# Reading a minibinder interface on a DUF402 protein

The target was a DUF402 domain-containing protein from Actinomycetes, possibly represented here by just one domain. Its binding site combined strands, neighbouring loops and an acidic stretch of helix.

Target sequence: MESGAAIRVEMTKWGDRPHWEYDGVYLGSDEHGEWLGFPVGTHYRRPGLDFVATFDGVTLVPAGGAAHLAAFNDERAKAAVYVDMTTPAAWEGHVLRSVDLDLDVVKLQDGTVYLDDEDEFAEHRVAYGYPDDVVAMAEASAASVLAAVTQGAAPYDGSAERWLGELALRRR

Starting minibinder, 67 residues: MKKKITVEELREILREAFGENINLDIPPELLEEKLPDGTPKAVQKILKFFWLLGMIPDEILDEYFER

In the starting model, the binder's short strand paired with the target around Asp50. The binder's third helix faced the target's Trp20, Leu49 and Phe51, reaching Asp117 and Asp119 at one end and Lys78 at the other.

All structures and binding effects described here came from prediction, and none from experiment. In each round, a script made changes to the best design so far, the incumbent, and the variant was compared with it.

## The paired strands and their flanks

Round 1 tried E33L + K45L + W51D + D58E, which was predicted to bind worse. The binder's Lys45 had formed salt bridges with the target's Asp117 and Asp119, whereas leucine only grazed Glu120. The binder's new Asp51 gained a salt bridge with the target's Lys78, and Glu58 kept one, while Leu33 removed a like-charge encounter with the target's Glu123. Losing the lysine's charge plausibly outweighed these gains, although no change was tested alone.

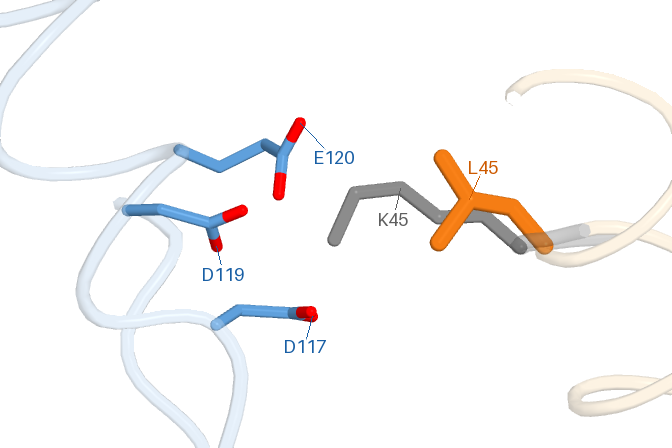
K45L is shown beside the target's Asp117, Asp119 and Glu120, with the old side chain gray, the new one orange and target residues blue. Throughout, dashed lines are the polar contacts of just the one model drawn; the description keeps to bonds found in a majority of the models.

In round 2, N21A + N23R + L24Y + D25A was predicted to bind worse. The binder's Asn21 had packed against the target's Val52 and shared a backbone hydrogen bond with it; alanine kept neither. Arg23 preserved the backbone bond to the target's Asp50 but lacked asparagine's additional hydrogen bond. Contacts at binder positions 24 and 25 were unchanged, so a loosened strand pairing was a reasonable explanation.

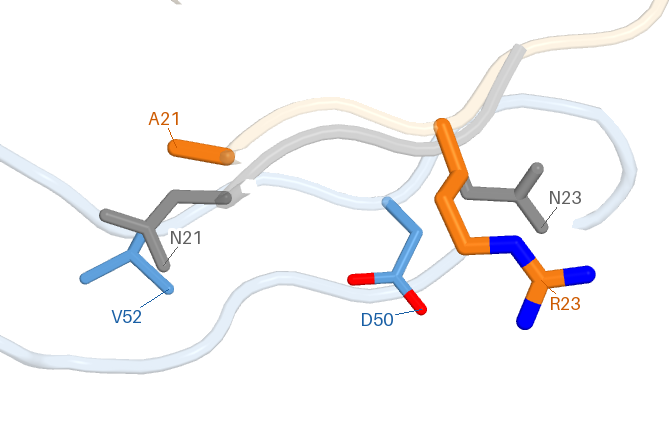
N23R and N21A are shown with the target's Asp50 and Val52.

Round 3 introduced I22T + M55Y, and predicted binding stayed about the same. The binder's Thr22 gave up packing on the target's Leu49, kept Phe51 and hydrogen-bonded to the Asp50 backbone. Its Tyr55 exchanged methionine's packing on the target's Phe51 and Ala53 for Phe55, and added hydrogen bonds to Thr54. Polar gains may have offset the lost packing. The incumbent stayed.

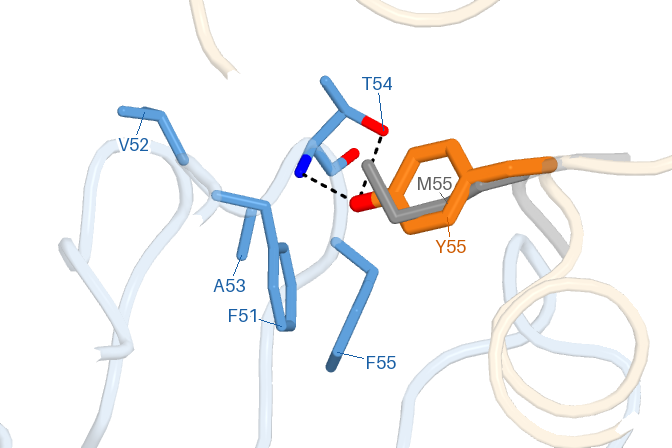
M55Y is shown against the target stretch from Phe51 to Phe55.

With E33H + I46E + F49W + L53F, round 4 gave a design predicted to bind worse. The binder's enlarged Trp49 and Phe53 both left the target's Phe51 and touched Tyr82 instead. Its Glu46 gained a salt bridge with the target's Arg46, but its Lys45 lost the one with Asp119, and His33 made no lasting contact. The bulkier rings may have disturbed how the helix sat.

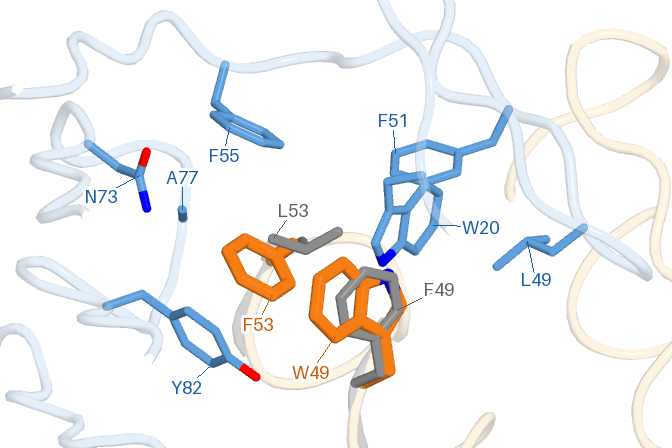
L53F and F49W are shown among target residues including Trp20, Phe51, Phe55 and Tyr82.

The variant in round 5, I22F + L24R, was predicted to bind worse. The binder's Ile22 had rested on the target's Leu49 and Phe51, but phenylalanine merely brushed Leu49, and Arg24 found no steady partner. The unchanged binder residues Asn21 and Asn23 also lost their backbone bonds to the target's Val52 and Asp50. Side-chain changes had apparently pulled the strands apart, despite new packing elsewhere.

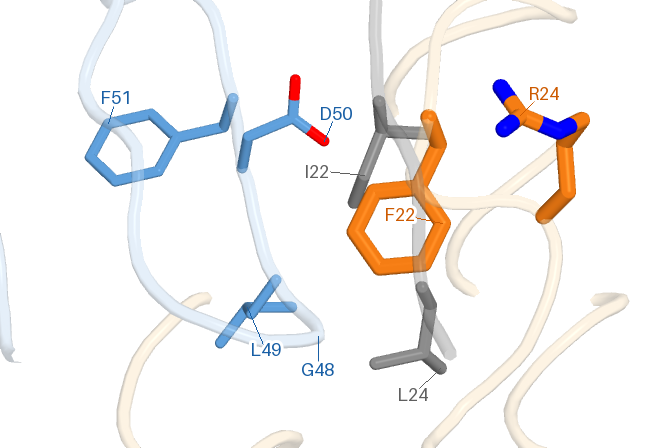
I22F and L24R are shown beside the target's Gly48, Leu49, Asp50 and Phe51.

## The third helix and the nonpolar surface

Round 6 combined N21Q + F50V + L52A + M55Q and was predicted to bind worse. No reliable binding pose emerged, so the new contacts could not be read. In the incumbent, the binder's Phe50 covered the target's Leu49 and Phe51, its Leu52 lay on Ala79, and its Met55 also touched Phe51. Stripping so much nonpolar surface at once was a plausible cause.

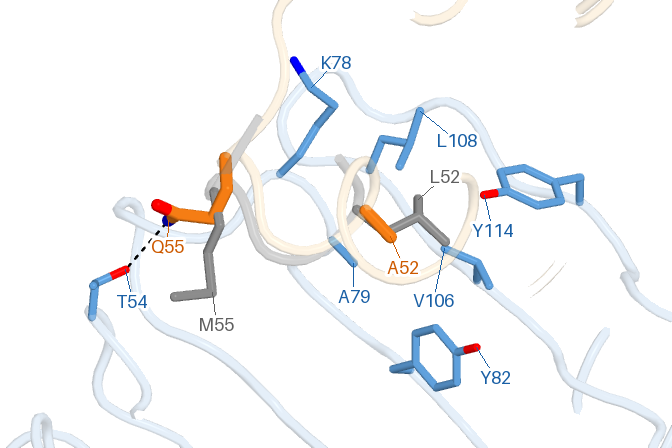
L52A and M55Q are shown near target residues including Thr54, Lys78, Ala79 and Tyr82.

D25A + L52N, in round 7, was predicted to bind worse. The binder's Ala25 retained the backbone bond to the target's Gly48. Its Asn52 gained a hydrogen bond with the target's Tyr114, but lost leucine's packing on Ala79 and the backbone bond to Lys78. A polar side chain must shed water to enter an interface, and the new bond may not have repaid that cost.

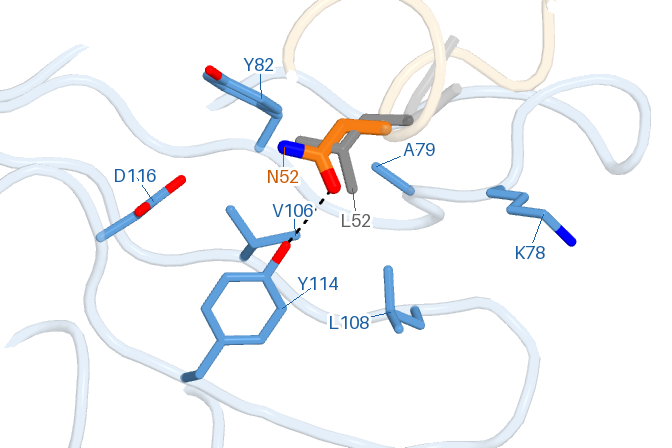
L52N is shown with surrounding target residues, including Lys78, Ala79 and Tyr114.

Round 8 made the single change F49Y, predicted to bind worse. The binder's tyrosine packed on the target's Trp20 and Phe51 just as phenylalanine had, so the contacts did not explain the result. Possibly the added hydroxyl sat in nonpolar surroundings without a hydrogen-bonding partner.

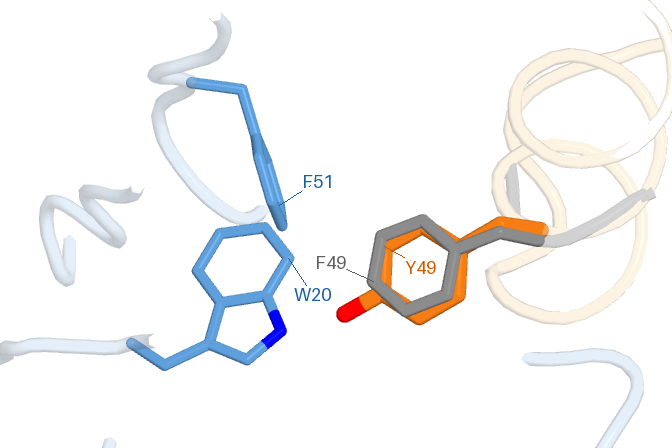
F49Y is shown with the target's Trp20 and Phe51.

## The periphery and the central contacts

In round 9, A17K + F65V was predicted to bind better and became the incumbent. Neither binder position held a steady target contact before or after, and the binder's Lys48 even lost its salt bridge with the target's Asp116. The contacts therefore offered no explanation, though an effect on the binder's own fold was possible.

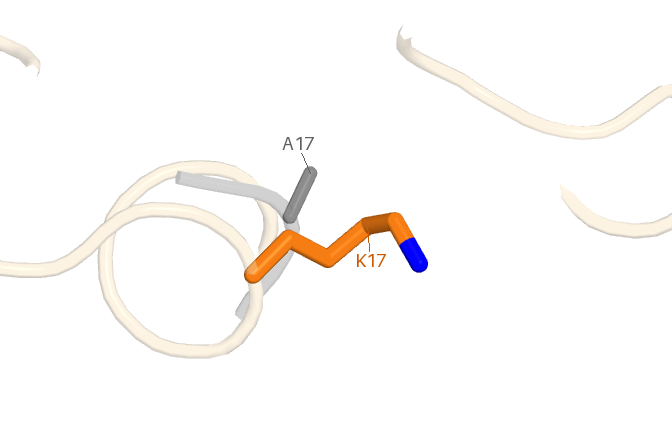
A17K is shown with no target residue near enough to draw.

Round 10 added N23R + W51R to that design, and the variant was predicted to bind far worse. The binder's Arg23 kept its contacts with the target's Asp50 and gained a salt bridge there. However, where the binder's Trp51 had packed on the target's Lys78, arginine scarcely reached it, and the binder's Lys45 lost its bridge to Asp117. Trading a broad ring for a positive charge near a lysine may have contributed.

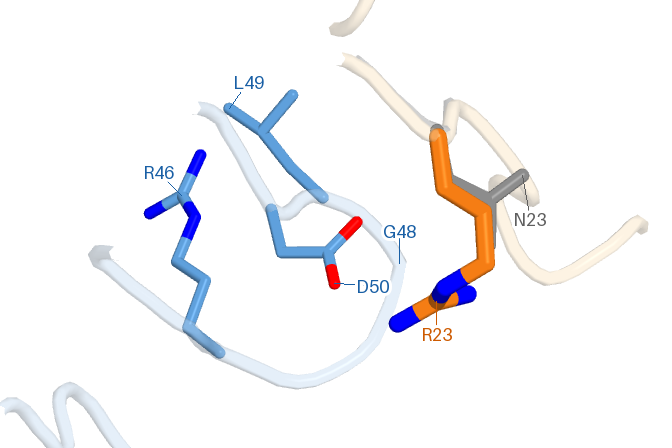
N23R is shown beside the target's Arg46, Gly48, Leu49 and Asp50.

V7D alone, in round 11, was predicted to bind better and was carried forward. This position in the binder's first helix had no steady target contact with either side chain, and the only difference at the interface was that the binder's Asn23 stopped packing on the target's Asp50. Aspartate often stabilizes the beginning of a helix, but that remained a guess here.

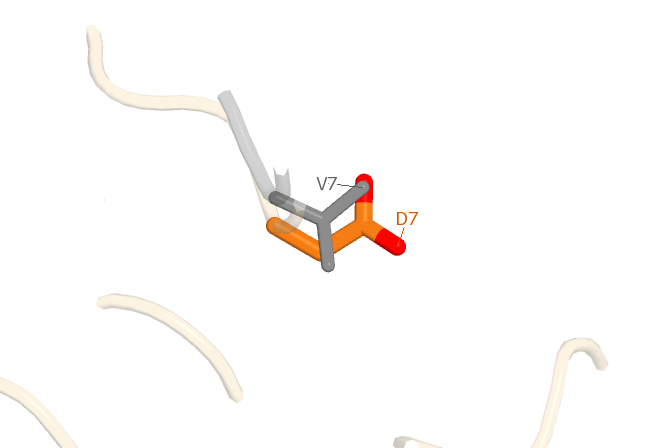
V7D is shown with no target residue close enough to appear.

Round 12 tested F50W, which was predicted to bind far worse. The binder's Phe50 had packed on the target's Leu49 and Phe51; with tryptophan, the binder could no longer be placed confidently. Because this change stood alone, it showed that an aromatic ring was not sufficient here. The larger indole probably did not fit.

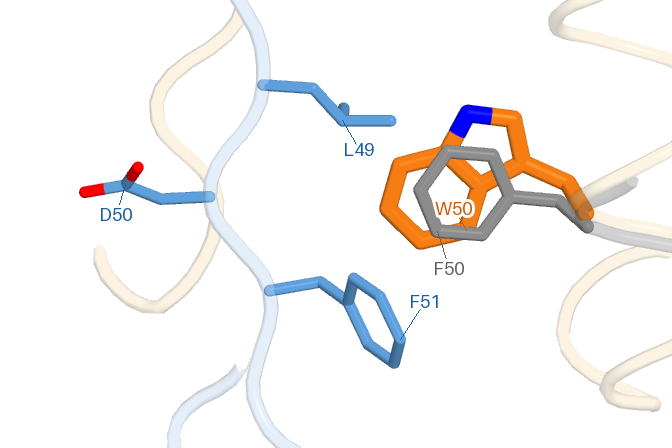
F50W is shown with the target's Leu49, Asp50 and Phe51.

The design from round 13, L24T + E33Y + F49V + D58M, was predicted to bind far worse, and its pose was uncertain. The changes replaced the binder side chains that had packed on the target's Leu49 (Leu24), covered Trp20 and Phe51 (Phe49), and paired with Lys78 (Asp58). Valine cannot span the same area as a phenyl ring, but the loss could not be assigned to one change.

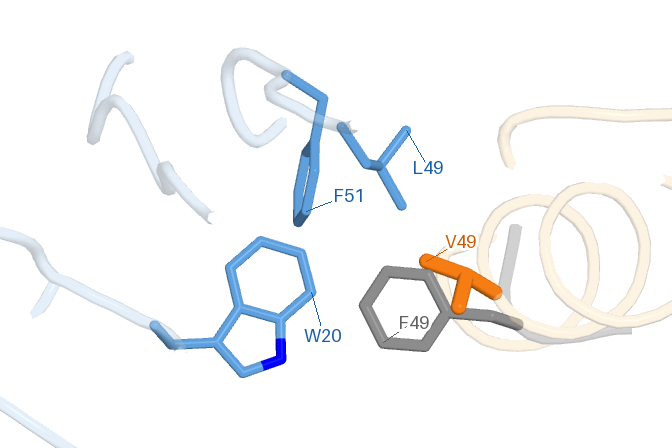
F49V is shown with the target's Trp20, Leu49 and Phe51.

Round 14 brought F18Q + E33I + Q44R + K48A, which was predicted to bind better and became the incumbent. Binder position 18 only grazed the target's Thr54 before and after, and positions 44 and 48 had no steady contacts. Ile33 removed a negative charge near the target's Glu123. Meanwhile, the binder's Lys41 gained a salt bridge with Glu120, and its Asn23 regained packing and an additional hydrogen bond with the target's Asp50. Reduced repulsion may have helped, although earlier combinations that removed the binder's Glu33 had all fared worse.

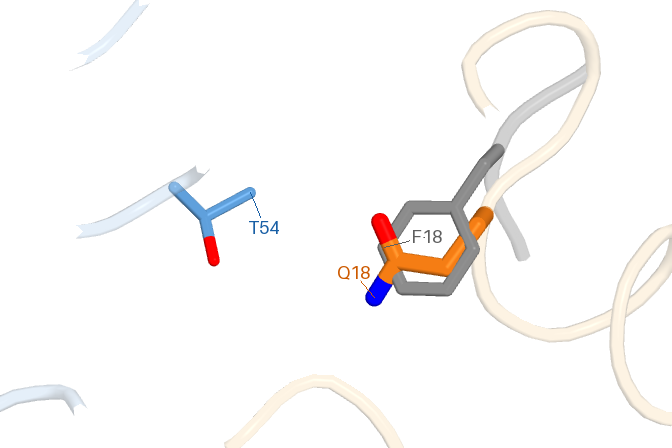
F18Q is shown next to the target's Thr54.

## The acidic patch and the surface around the target's Phe51

In round 15, N23A + K45S + F50L + L53A was predicted to bind far worse. The binder's Ala23 kept only the backbone bond to the target's Asp50, and Ser45 lost lysine's contacts with Asp117, Asp119 and Glu120. Its Leu50 still packed on the target's Leu49 and Phe51, but Ala53 no longer reached Phe55. The binder's strand also lost packing at Ile22 and Leu24. Smaller side chains had apparently thinned several parts of the interface together.

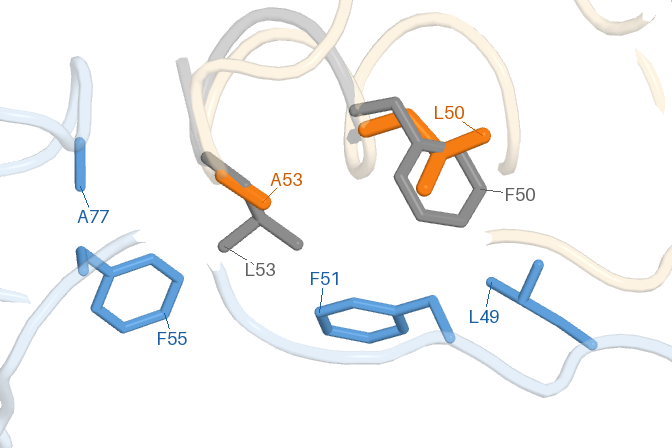
L53A and F50L are shown with the target's Leu49, Phe51, Phe55 and Ala77.

N23K + F50R, in round 16, was predicted to bind far worse and yielded no trustworthy pose. The binder's Asn23 had hydrogen-bonded to the target's Asp50, and its Phe50 had covered Leu49 and Phe51. Placing charged arginine against those nonpolar side chains was the likelier problem, since round 10 had retained a pose with a positive residue at position 23.

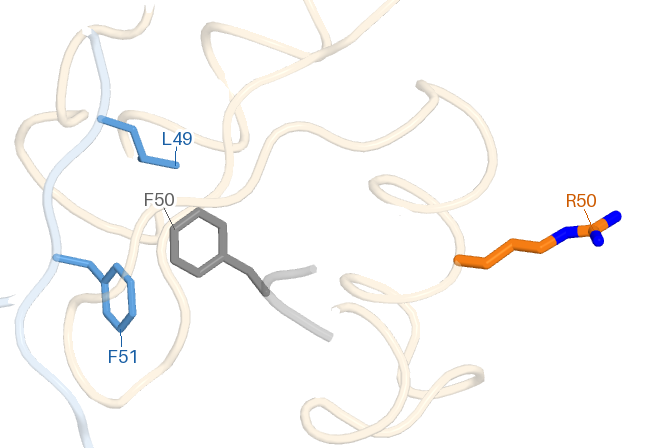
F50R is shown near the target's Leu49 and Phe51, with the variant laid onto the earlier design's pose.

Round 17 tried K41P + K45E, predicted to bind far worse. The binder's Lys41 had formed salt bridges with the target's Asp119, Glu120 and Glu123, and its Lys45 with Asp117 and Asp119. Neither replacement held a steady contact. Glutamate would be expected to repel this acidic patch, while proline, lacking a backbone amide hydrogen, may also have disturbed the helix.

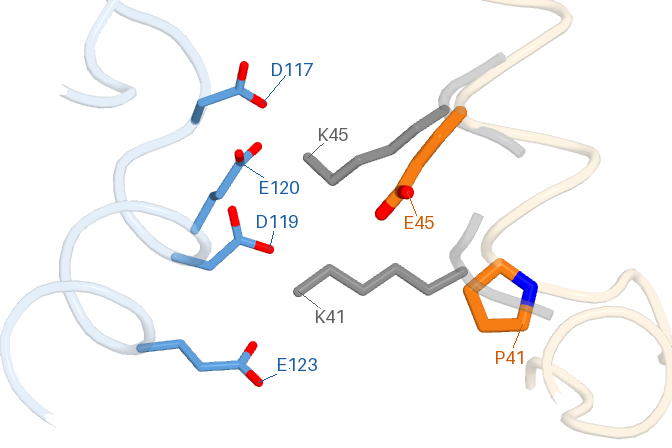
K45E and K41P are shown facing the target's Asp117, Asp119, Glu120 and Glu123.

In round 18, L53M + D58E was predicted to bind worse. The binder's Met53 packed on the target's Phe51 and Phe55 as leucine had, but Glu58 lost the salt bridge with Lys78, and the binder's Lys45 stopped packing on Glu120. Glutamate at position 58 had kept that bridge in round 1, so its length alone did not prevent pairing. Both replacements were more flexible, which may have made them costlier to hold in place.

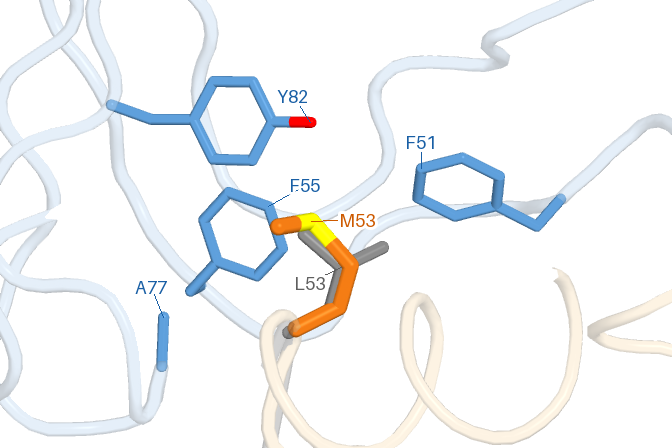
L53M is shown with the target's Phe51, Phe55, Ala77 and Tyr82.

## The whole interface

The best design came from round 14 and carried V7D + A17K + F18Q + E33I + Q44R + K48A + F65V. It was predicted to bind far better than the start, with a confidently modelled interface.

Final sequence: MKKKITDEELREILREKQGENINLDIPPELLEIKLPDGTPKAVRKILAFFWLLGMIPDEILDEYVER

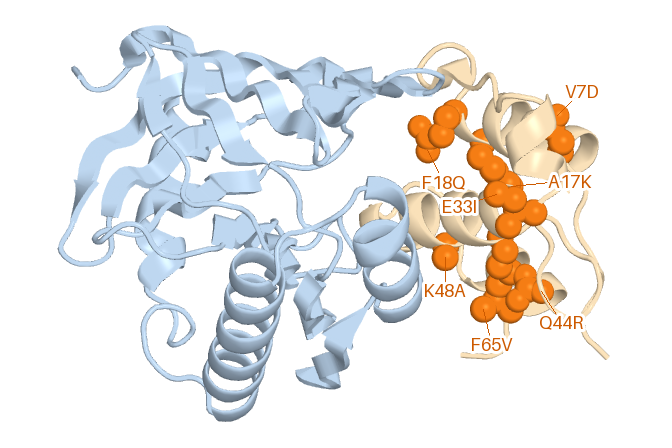
The final complex is shown with the target pale blue, the binder pale orange and the side chains that differ from the start as orange spheres.

The predictions favored preserving the central contacts and adjusting their surroundings, since none of the retained changes made a steady target contact itself. At the centre, they favored the binder's Phe49 on the target's Trp20 and Phe51, Phe50 on Leu49 and Phe51, and Leu53 on Phe51 and Phe55. The clearest evidence concerned the phenylalanines, where an added hydroxyl at 49 or a larger ring at 50 was enough to weaken predicted binding. Preferences elsewhere rested on combined changes.

Alongside this core, the predictions favored a strand paired with the target's Gly48, Asp50 and Val52, with asparagines at binder positions 21 and 23 and aliphatic side chains at 22 and 24. The target's acidic patch suited lysines at binder positions 41 and 45, and perhaps an uncharged residue at 33. The target's Lys78–Ala79 loop suited the binder's Trp51, Leu52 and Asp58.

The predictions argued against resizing the central nonpolar side chains or making them polar, disrupting the strand pairing, and removing positive charge from binder positions 41 and 45. A new hydrogen bond or salt bridge was not enough to favor a design that gave up established packing.